# Minibinder variants against a bacterial carrier domain-containing protein

The target is a bacterial carrier domain-containing protein, or one domain of it.

Target sequence: MREAELKEIIFRELHNVAPEADPASLSPEENIREALDIDSYDFLQFLIAIDEAIGVEIPEADYEDVFTMGGLLNYLSVRVR

Starting binder sequence: SEEERERLRKRRIARALIKILREDPEHYRRNPEALRSLFSFFKEKVVTGDDVRDLYEEFLSVYREVQ

Modelled complex:
């Protein structure tokens, strides 16, 4: 899967949990939850939606690796088929 | 197997929701709309079959304590 396709899926699913957010404005280093003002429940919903869309489950032990857009993209890009 | 993967996925989602509810029960007491949303999400993603009955009962126990 190409990075552009992966970004589109991420942006779609972030919009679904935070409709007022503008995820395209995030820098790769910004913390997604802090920048978009979403709580742990919203973030869980988002991660579950990502798993449903592309089949990559992110266990709680790996949450530190996906707090930023850059980290999330890297994590998913090496695990998608 | 696909069925085993789905079972484990449901169990992980159930445990995560129970943890979220336990971590800040006062938030959900103050915001019953948020509590209803969380319960609806639990029902949508978790509740099918006997494979998660233990976690469903645990969730209901925590849910009652929050109310």
């Amino acid at each position: 899967m190409r990075e552009a396709e992966l970004k589109e899926i991420i942006f779609r699913e972030l919009h679904n949990v935070a409709p007022e957010a503008d995820p395209a404005s995030l820098s790769p280093e910004e913390n997604i939850r802090e920048a978009l003002d979403i709580d742990s429940y919203d973030f869980l919903q988002f991660l579950i939606a990502i798993d449903e869309a592309i089949g990559v489950e992110i266990p709680e032990a790996d949450y530190e690796d996906v707090f930023t857009m850059g980290g999330l993209l890297n994590y998913l890009s090496v695990r998608v088929r | 197997s696909e069925e085993e993967r789905e079972r484990l996925r449901k169990r992980r989602i159930a445990r995560a929701l129970i943890k979220i509810l336990r971590e800040d029960p006062e938030h959900y007491r103050r915001n019953p709309e948020a509590l209803r949303s969380l319960f609806s999400f639990f029902k949508e993603k978790v509740v099918t079959g006997d494979d998660v009955r233990d976690l469903y009962e645990e969730f209901l126990s925590v849910y009652r304590e929050v109310q």

Nothing here has been assayed: all structures and effects on binding are a model's predictions.

## Lys45Arg

Lys45Arg, in the binder's third helix, is predicted to diminish binding. In the parent, here the starting design, Lys45 lies against target Ile48 and forms a salt bridge with target Glu52. Arginine keeps the positive charge, so its longer reach and broad, flat tip may be what fits less well. The variant has no reliable pose to confirm this, and Lys45 stays.

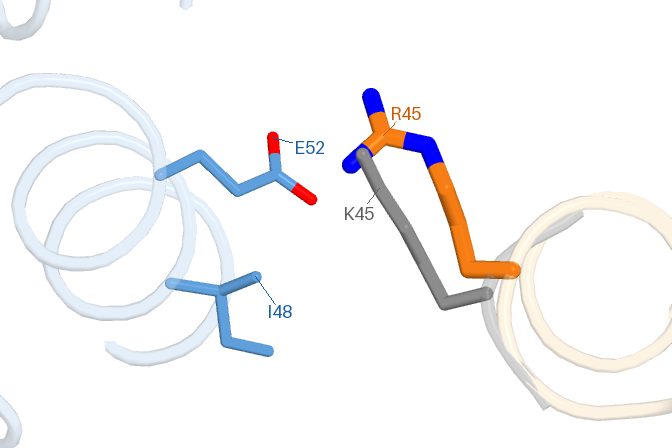
Lys45Arg overlaid on the parent's pose, with the old side chain in gray, the new one in orange and target Ile48 and Glu52 in blue. Each close-up shows one of several predicted models, with close polar atoms joined by dashes; the text counts only contacts that most of the models share.

## Leu17Met

With Leu17Met in the binder's first helix, predicted affinity falls. Leu17 makes hydrophobic contact with target Tyr41 and Leu44, whereas the methionine variant cannot be placed on the target with confidence. Methionine is also nonpolar, but its flexible, unbranched chain may fill this space less snugly. The parent is unchanged.

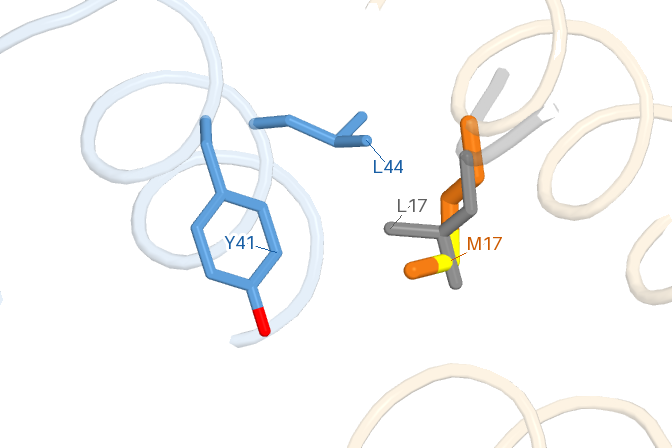
Leu17Met beside target Tyr41 and Leu44.

## Ile20Val

The Ile20Val variant is a poorer predicted binder than the parent. Binder Ile20 sits one helical turn beyond Leu17 and touches the same target residues, Tyr41 and Leu44. Valine keeps the branching but is one carbon shorter, which probably leaves that surface less well covered. Its actual contacts are uncertain, and isoleucine is kept.

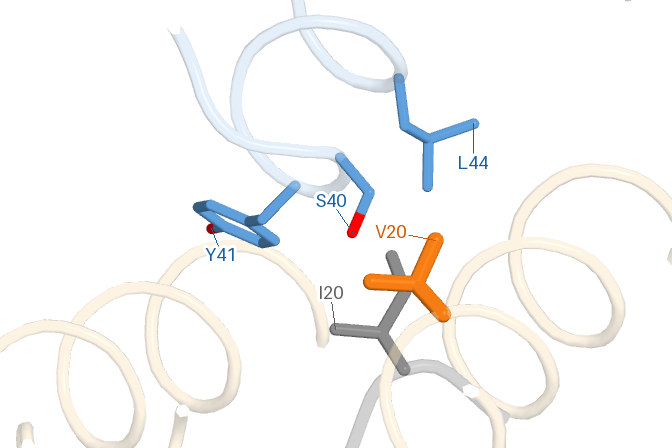
Ile20Val with target Ser40, Tyr41 and Leu44.

## Arg12Asn

Predicted affinity rises sharply with Arg12Asn, in the binder's first helix. The arginine forms a salt bridge with target Glu57, while the asparagine hydrogen-bonds to that residue and rests against both it and target Pro59. Nearby, binder Ala16 gains contact with target Tyr63, and binder Arg9 settles against target Asp51 while losing its salt bridge to target Glu52.

A shorter polar side chain plausibly lets the helix sit closer to the target, and that fit may be worth more than exposed charge pairs. This variant becomes the parent.

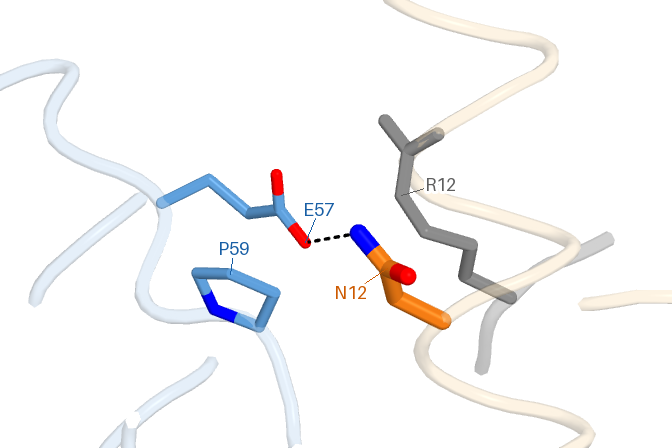
Arg12Asn next to target Glu57 and Pro59.

## Ile20Arg

Ile20Arg sends computed binding down steeply. In the new parent, binder Ile20 lies against target Ser40 and Leu44, but with arginine no dependable complex emerges. A long, charged side chain is likely a poor match for a largely nonpolar spot, where it would have to shed water with little in return. The mutation is dropped.

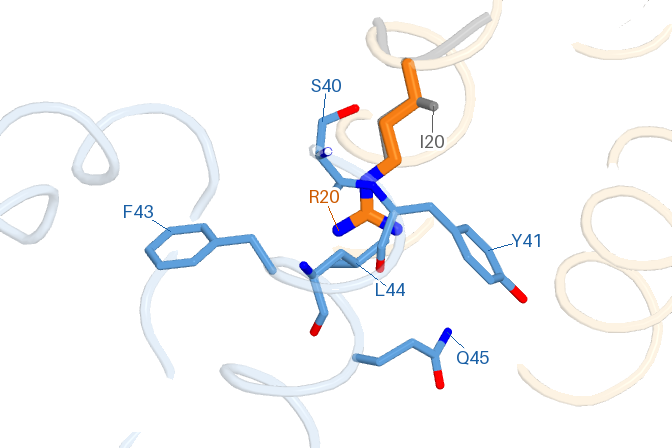
Ile20Arg overlaid on the parent's pose, among target Ser40, Tyr41, Phe43, Leu44 and Gln45.

## Asn12Arg and Arg15Lys

Together, Asn12Arg and Arg15Lys in the binder's first helix are predicted to diminish binding greatly. Arg12 recovers its salt bridge with target Glu57 but gives up the asparagine's close fit against target Glu57 and Pro59. Binder Arg9 regains its salt bridge to target Glu52, and binder Ser37 adds a hydrogen bond to target Tyr41. However, the packing of binder Arg9 against target Asp51 and of binder Ala16 against target Tyr63 disappears.

Neither residue at binder position 15 contacts the target consistently. The reversal at position 12 is thus the likelier cause, although Arg15Lys is not tested alone. Neither mutation is kept.

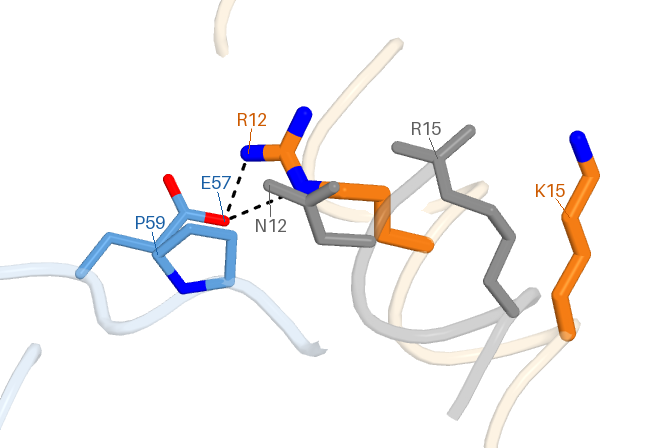
Asn12Arg and Arg15Lys, shown with target Glu57 and Pro59.

## Arg9Val and Ala16Arg

Combining Arg9Val with Ala16Arg, both in the first helix, gives a much poorer predicted binder. In the parent, Arg9 forms a salt bridge with target Asp51 and also touches target Glu57, while Ala16 nestles against target Leu44 and Tyr63. The variant's position on the target is unresolved. Losing a charge pair could be responsible, as could crowding arginine into the space of a methyl group. The parent stays as it is.

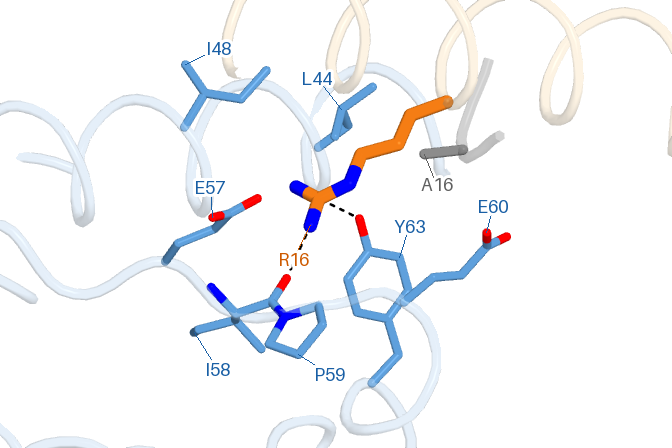
Ala16Arg surrounded by target residues including Leu44, Ile48, Glu60 and Tyr63.

## Phe41Ile

Predicted affinity decreases markedly with Phe41Ile, in the binder's third helix. The phenylalanine ring spans target Tyr41, Gln45 and Ile48, which line one face of a helix. Isoleucine is hydrophobic too, but it is smaller and probably cannot cover the same stretch. The variant yields no trustworthy pose, and binder Phe41 is retained.

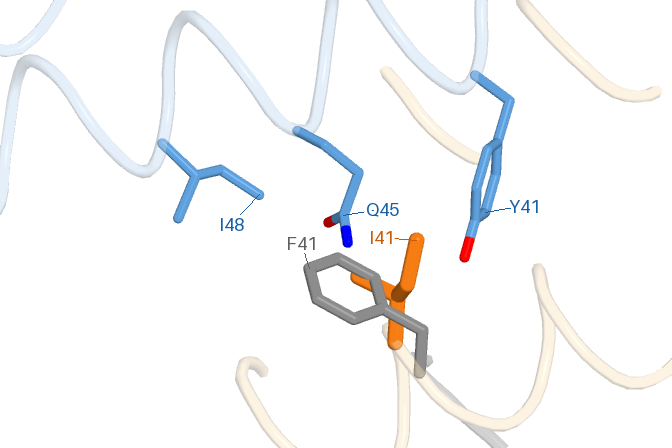
Binder mutation Phe41Ile facing target Tyr41, Gln45 and Ile48.

## Ile20Leu

Computed binding goes far down with Ile20Leu. The parent's isoleucine contacts target Ser40 and Leu44, while the leucine variant has no well-defined binding arrangement. The two side chains share size and nonpolar character but branch at different carbons. Taken with the valine and arginine results, this suggests that the site selects for shape as well as hydrophobicity. Ile20 stays.

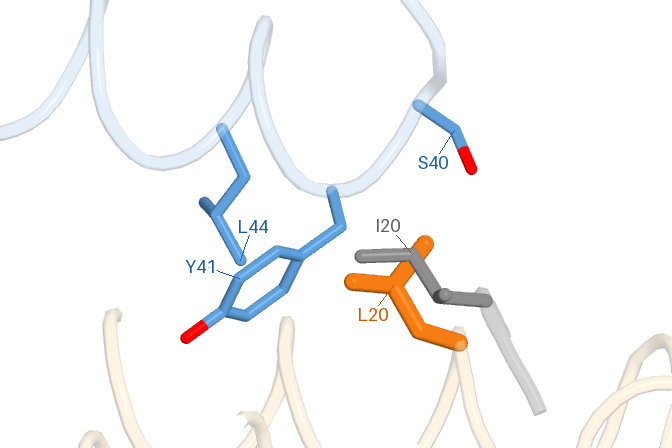
Ile20Leu near target Ser40, Tyr41 and Leu44.

## Asn31Leu and Ala34Lys

With Asn31Leu in a binder loop and Ala34Lys in the third helix, predicted affinity falls a long way. Neither original residue has a lasting contact with the target, and the variant cannot be positioned reliably, so contacts do not explain the loss. This result alone cannot separate the two mutations, and the pair is not carried forward.

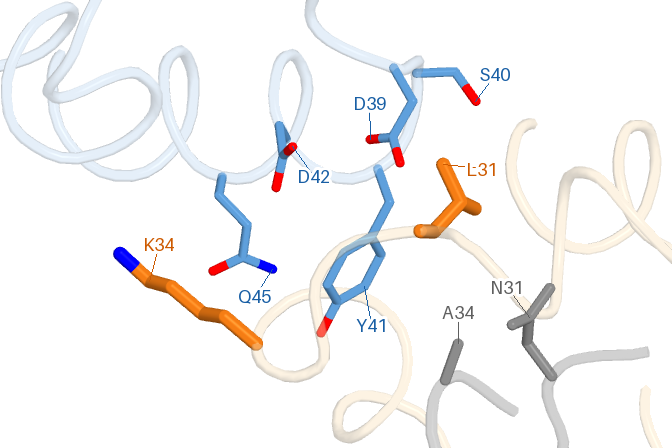
Asn31Leu and Ala34Lys overlaid on the parent's pose, with target Asp39, Ser40, Tyr41, Asp42 and Gln45.

## Ala34Lys

On its own, Ala34Lys is predicted to boost binding. Where alanine makes no consistent contact, lysine reaches target Asp39 and Asp42 and forms salt bridges with both. Binder His27 also gains a hydrogen bond to target Asp39, and binder Ser37 gains a hydrogen bond and packing with target Tyr41, although binder Asn12 loosens against target Glu57.

The positive charge appears to extend the interface onto an acidic patch, and this variant becomes the parent. The comparison also points to Asn31Leu as the damaging half of the previous pair, perhaps because asparagine supports a loop shape that leucine does not.

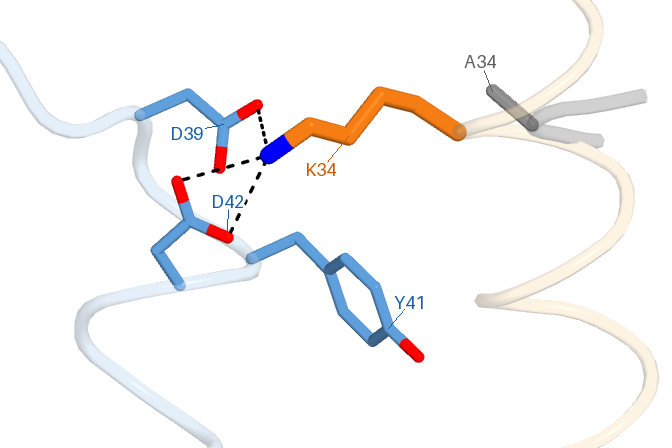
Ala34Lys with target Asp39, Tyr41 and Asp42.

## Arg9Asn

Arg9Asn makes a poorer predicted binder. Binder Arg9 lies along target Asp51 and pairs with its charge, whereas the shorter, neutral asparagine only touches target Glu57. The lost salt bridge is the probable cost, so the same substitution that helps at position 12 does not transfer one turn along the helix. Arg9 is kept.

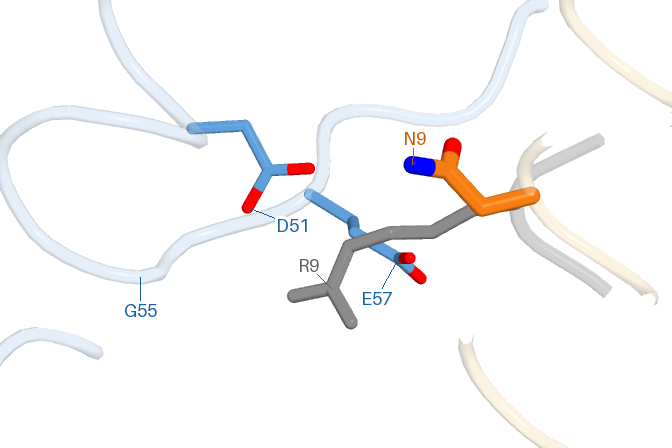
Arg9Asn beside target Asp51, Gly55 and Glu57.

## Asn12Tyr and Ile13Arg

Predicted affinity decreases greatly when Asn12Tyr and Ile13Arg enter the binder's first helix together. In this parent, Asn12 only grazes target Glu57. Tyrosine instead hydrogen-bonds to target Tyr63 and to the backbone of target Ile58 and Glu60, and rests on target Pro59. Binder Arg13 keeps the isoleucine's contact with target Ile48 and adds salt bridges to target Asp51 and Glu52.

These added contacts do not explain the loss. Larger polar groups may cost more to bury than they repay, but neither mutation is isolated, and both are dropped.

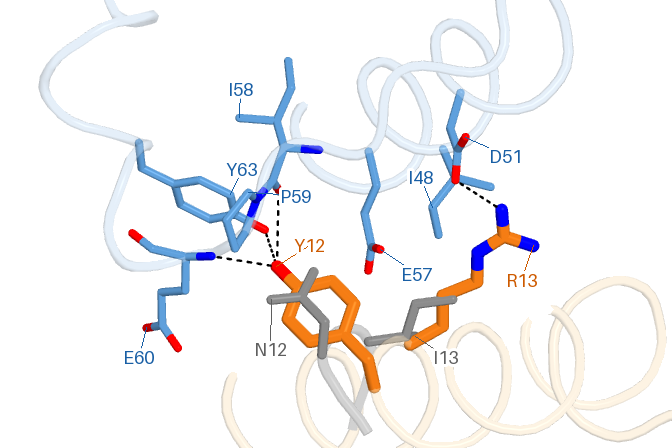
Asn12Tyr and Ile13Arg with target Ile48, Asp51, Glu57 through Glu60, and Tyr63.

## Ala16Leu and Tyr28Ala

Pairing Ala16Leu with Tyr28Ala, in the binder's second helix, is predicted to diminish binding strongly. Leu16 keeps the alanine's contact with target Leu44 and adds target Glu60 and Tyr63, while binder Asn12 and Arg15 gain contacts along target residues 57 to 60. Binder Tyr28 lightly brushes target Asp39, Ser40 and Tyr41, and alanine there brushes only the last.

Meanwhile, target Tyr41 loses its packing with binder Leu17 and its hydrogen bonds with binder Ser37. That weaker hold may outweigh the gains, and either mutation could be behind it. The parent is retained.

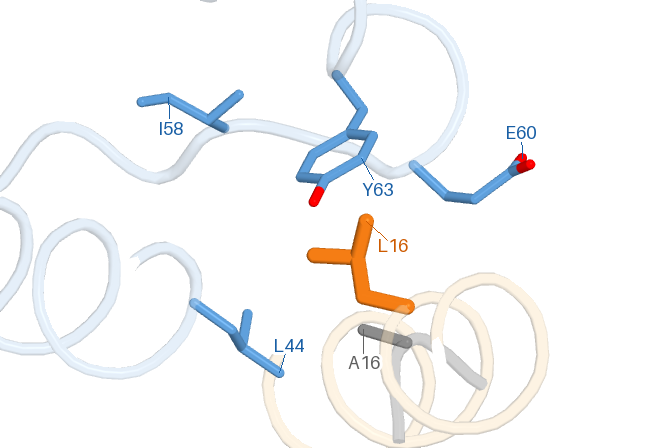
Ala16Leu among target Leu44, Ile58, Glu60 and Tyr63.

## Ala16Val and Val47Gly

Computed binding goes up with Ala16Val and the binder loop mutation Val47Gly. Val16 extends the alanine's contact with target Leu44 to target Glu60 and Tyr63, this time with no loss around target Tyr41. Binder Lys45 gains packing against target Ile48, while binder Arg9 and Lys19 lose packing against target Asp51 and Glu60, respectively.

Binder position 47 makes no persistent target contact either way. A modestly larger side chain filling space at position 16 is a plausible explanation, but glycine could also help by relaxing the loop. Both mutations pass into the new parent.

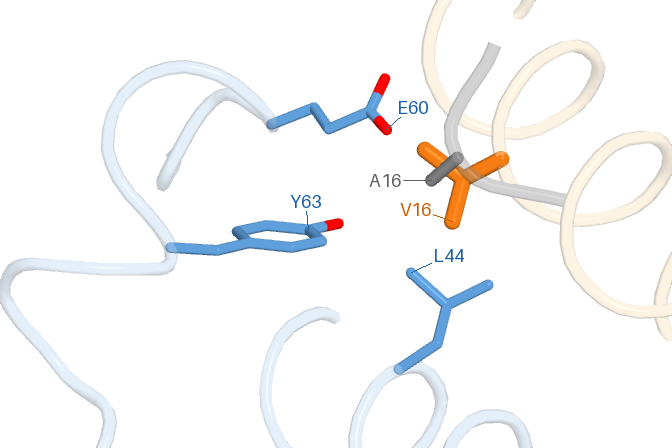
Ala16Val with target Leu44, Glu60 and Tyr63.

## Asn12Tyr and Phe41Leu

The variant carrying Asn12Tyr and Phe41Leu is a far poorer predicted binder. In the parent, Asn12 skims target Glu57, Pro59 and Glu60, and Phe41 covers target Tyr41, Gln45 and Ile48. The new complex is too uncertain for contacts to be read. Losing the ring would echo Phe41Ile, and tyrosine may be too bulky at position 12, but their shares are unknown. Neither is kept.

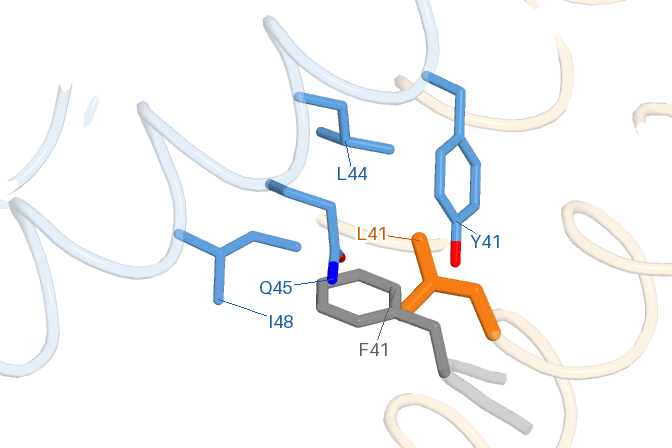
Binder mutation Phe41Leu facing target Tyr41, Leu44, Gln45 and Ile48.

## The resulting design

The best design overall carries Arg12Asn, Ala16Val, Ala34Lys and Val47Gly, and its predicted affinity is far above that of the start. Its interface is modelled with confidence.

Final binder sequence: SEEERERLRKRNIARVLIKILREDPEHYRRNPEKLRSLFSFFKEKVGTGDDVRDLYEEFLSVYREVQ

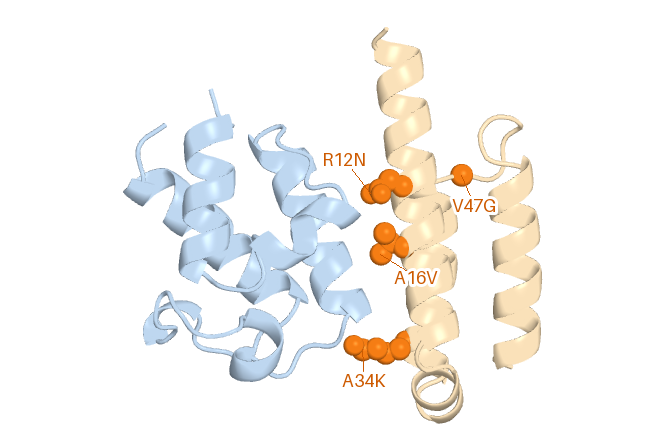
The whole final complex, with the target in pale blue, the binder in pale orange and the side chains that differ from the start as orange spheres.

## What this target wants from a binder

The predictions favor a closely fitted hydrophobic center over target Tyr41, Leu44 and Ile48. The binder supplies it with Ile13, Leu17 and Ile20 on its first helix, and Leu38 and the aromatic Phe41 on its third, while its Ser37 hydrogen-bonds to target Tyr41. A small nonpolar residue at binder position 16, valine in the best design, extends this center toward target Tyr63.

Around the center, the predictions favor positive charges at particular places: binder Arg9 at target Asp51, Lys19 at target Glu60, Lys45 at target Glu52, and Lys34 at target Asp39 and Asp42, where binder His27 adds a hydrogen bond to Asp39. Binder position 12 is the exception, doing better with a short, neutral asparagine than with an arginine paired to target Glu57.

On the same computed evidence, avoid even conservative swaps at binder positions 17, 20, 41 and 45, as well as removing the charge at 9 or placing leucine at 31. Large side chains at 12, 13 and 16 are also suspect, though mostly on the strength of paired mutations. Extra contacts alone do not ensure higher predicted affinity, so any gain at the edge should be weighed against what happens around target Tyr41.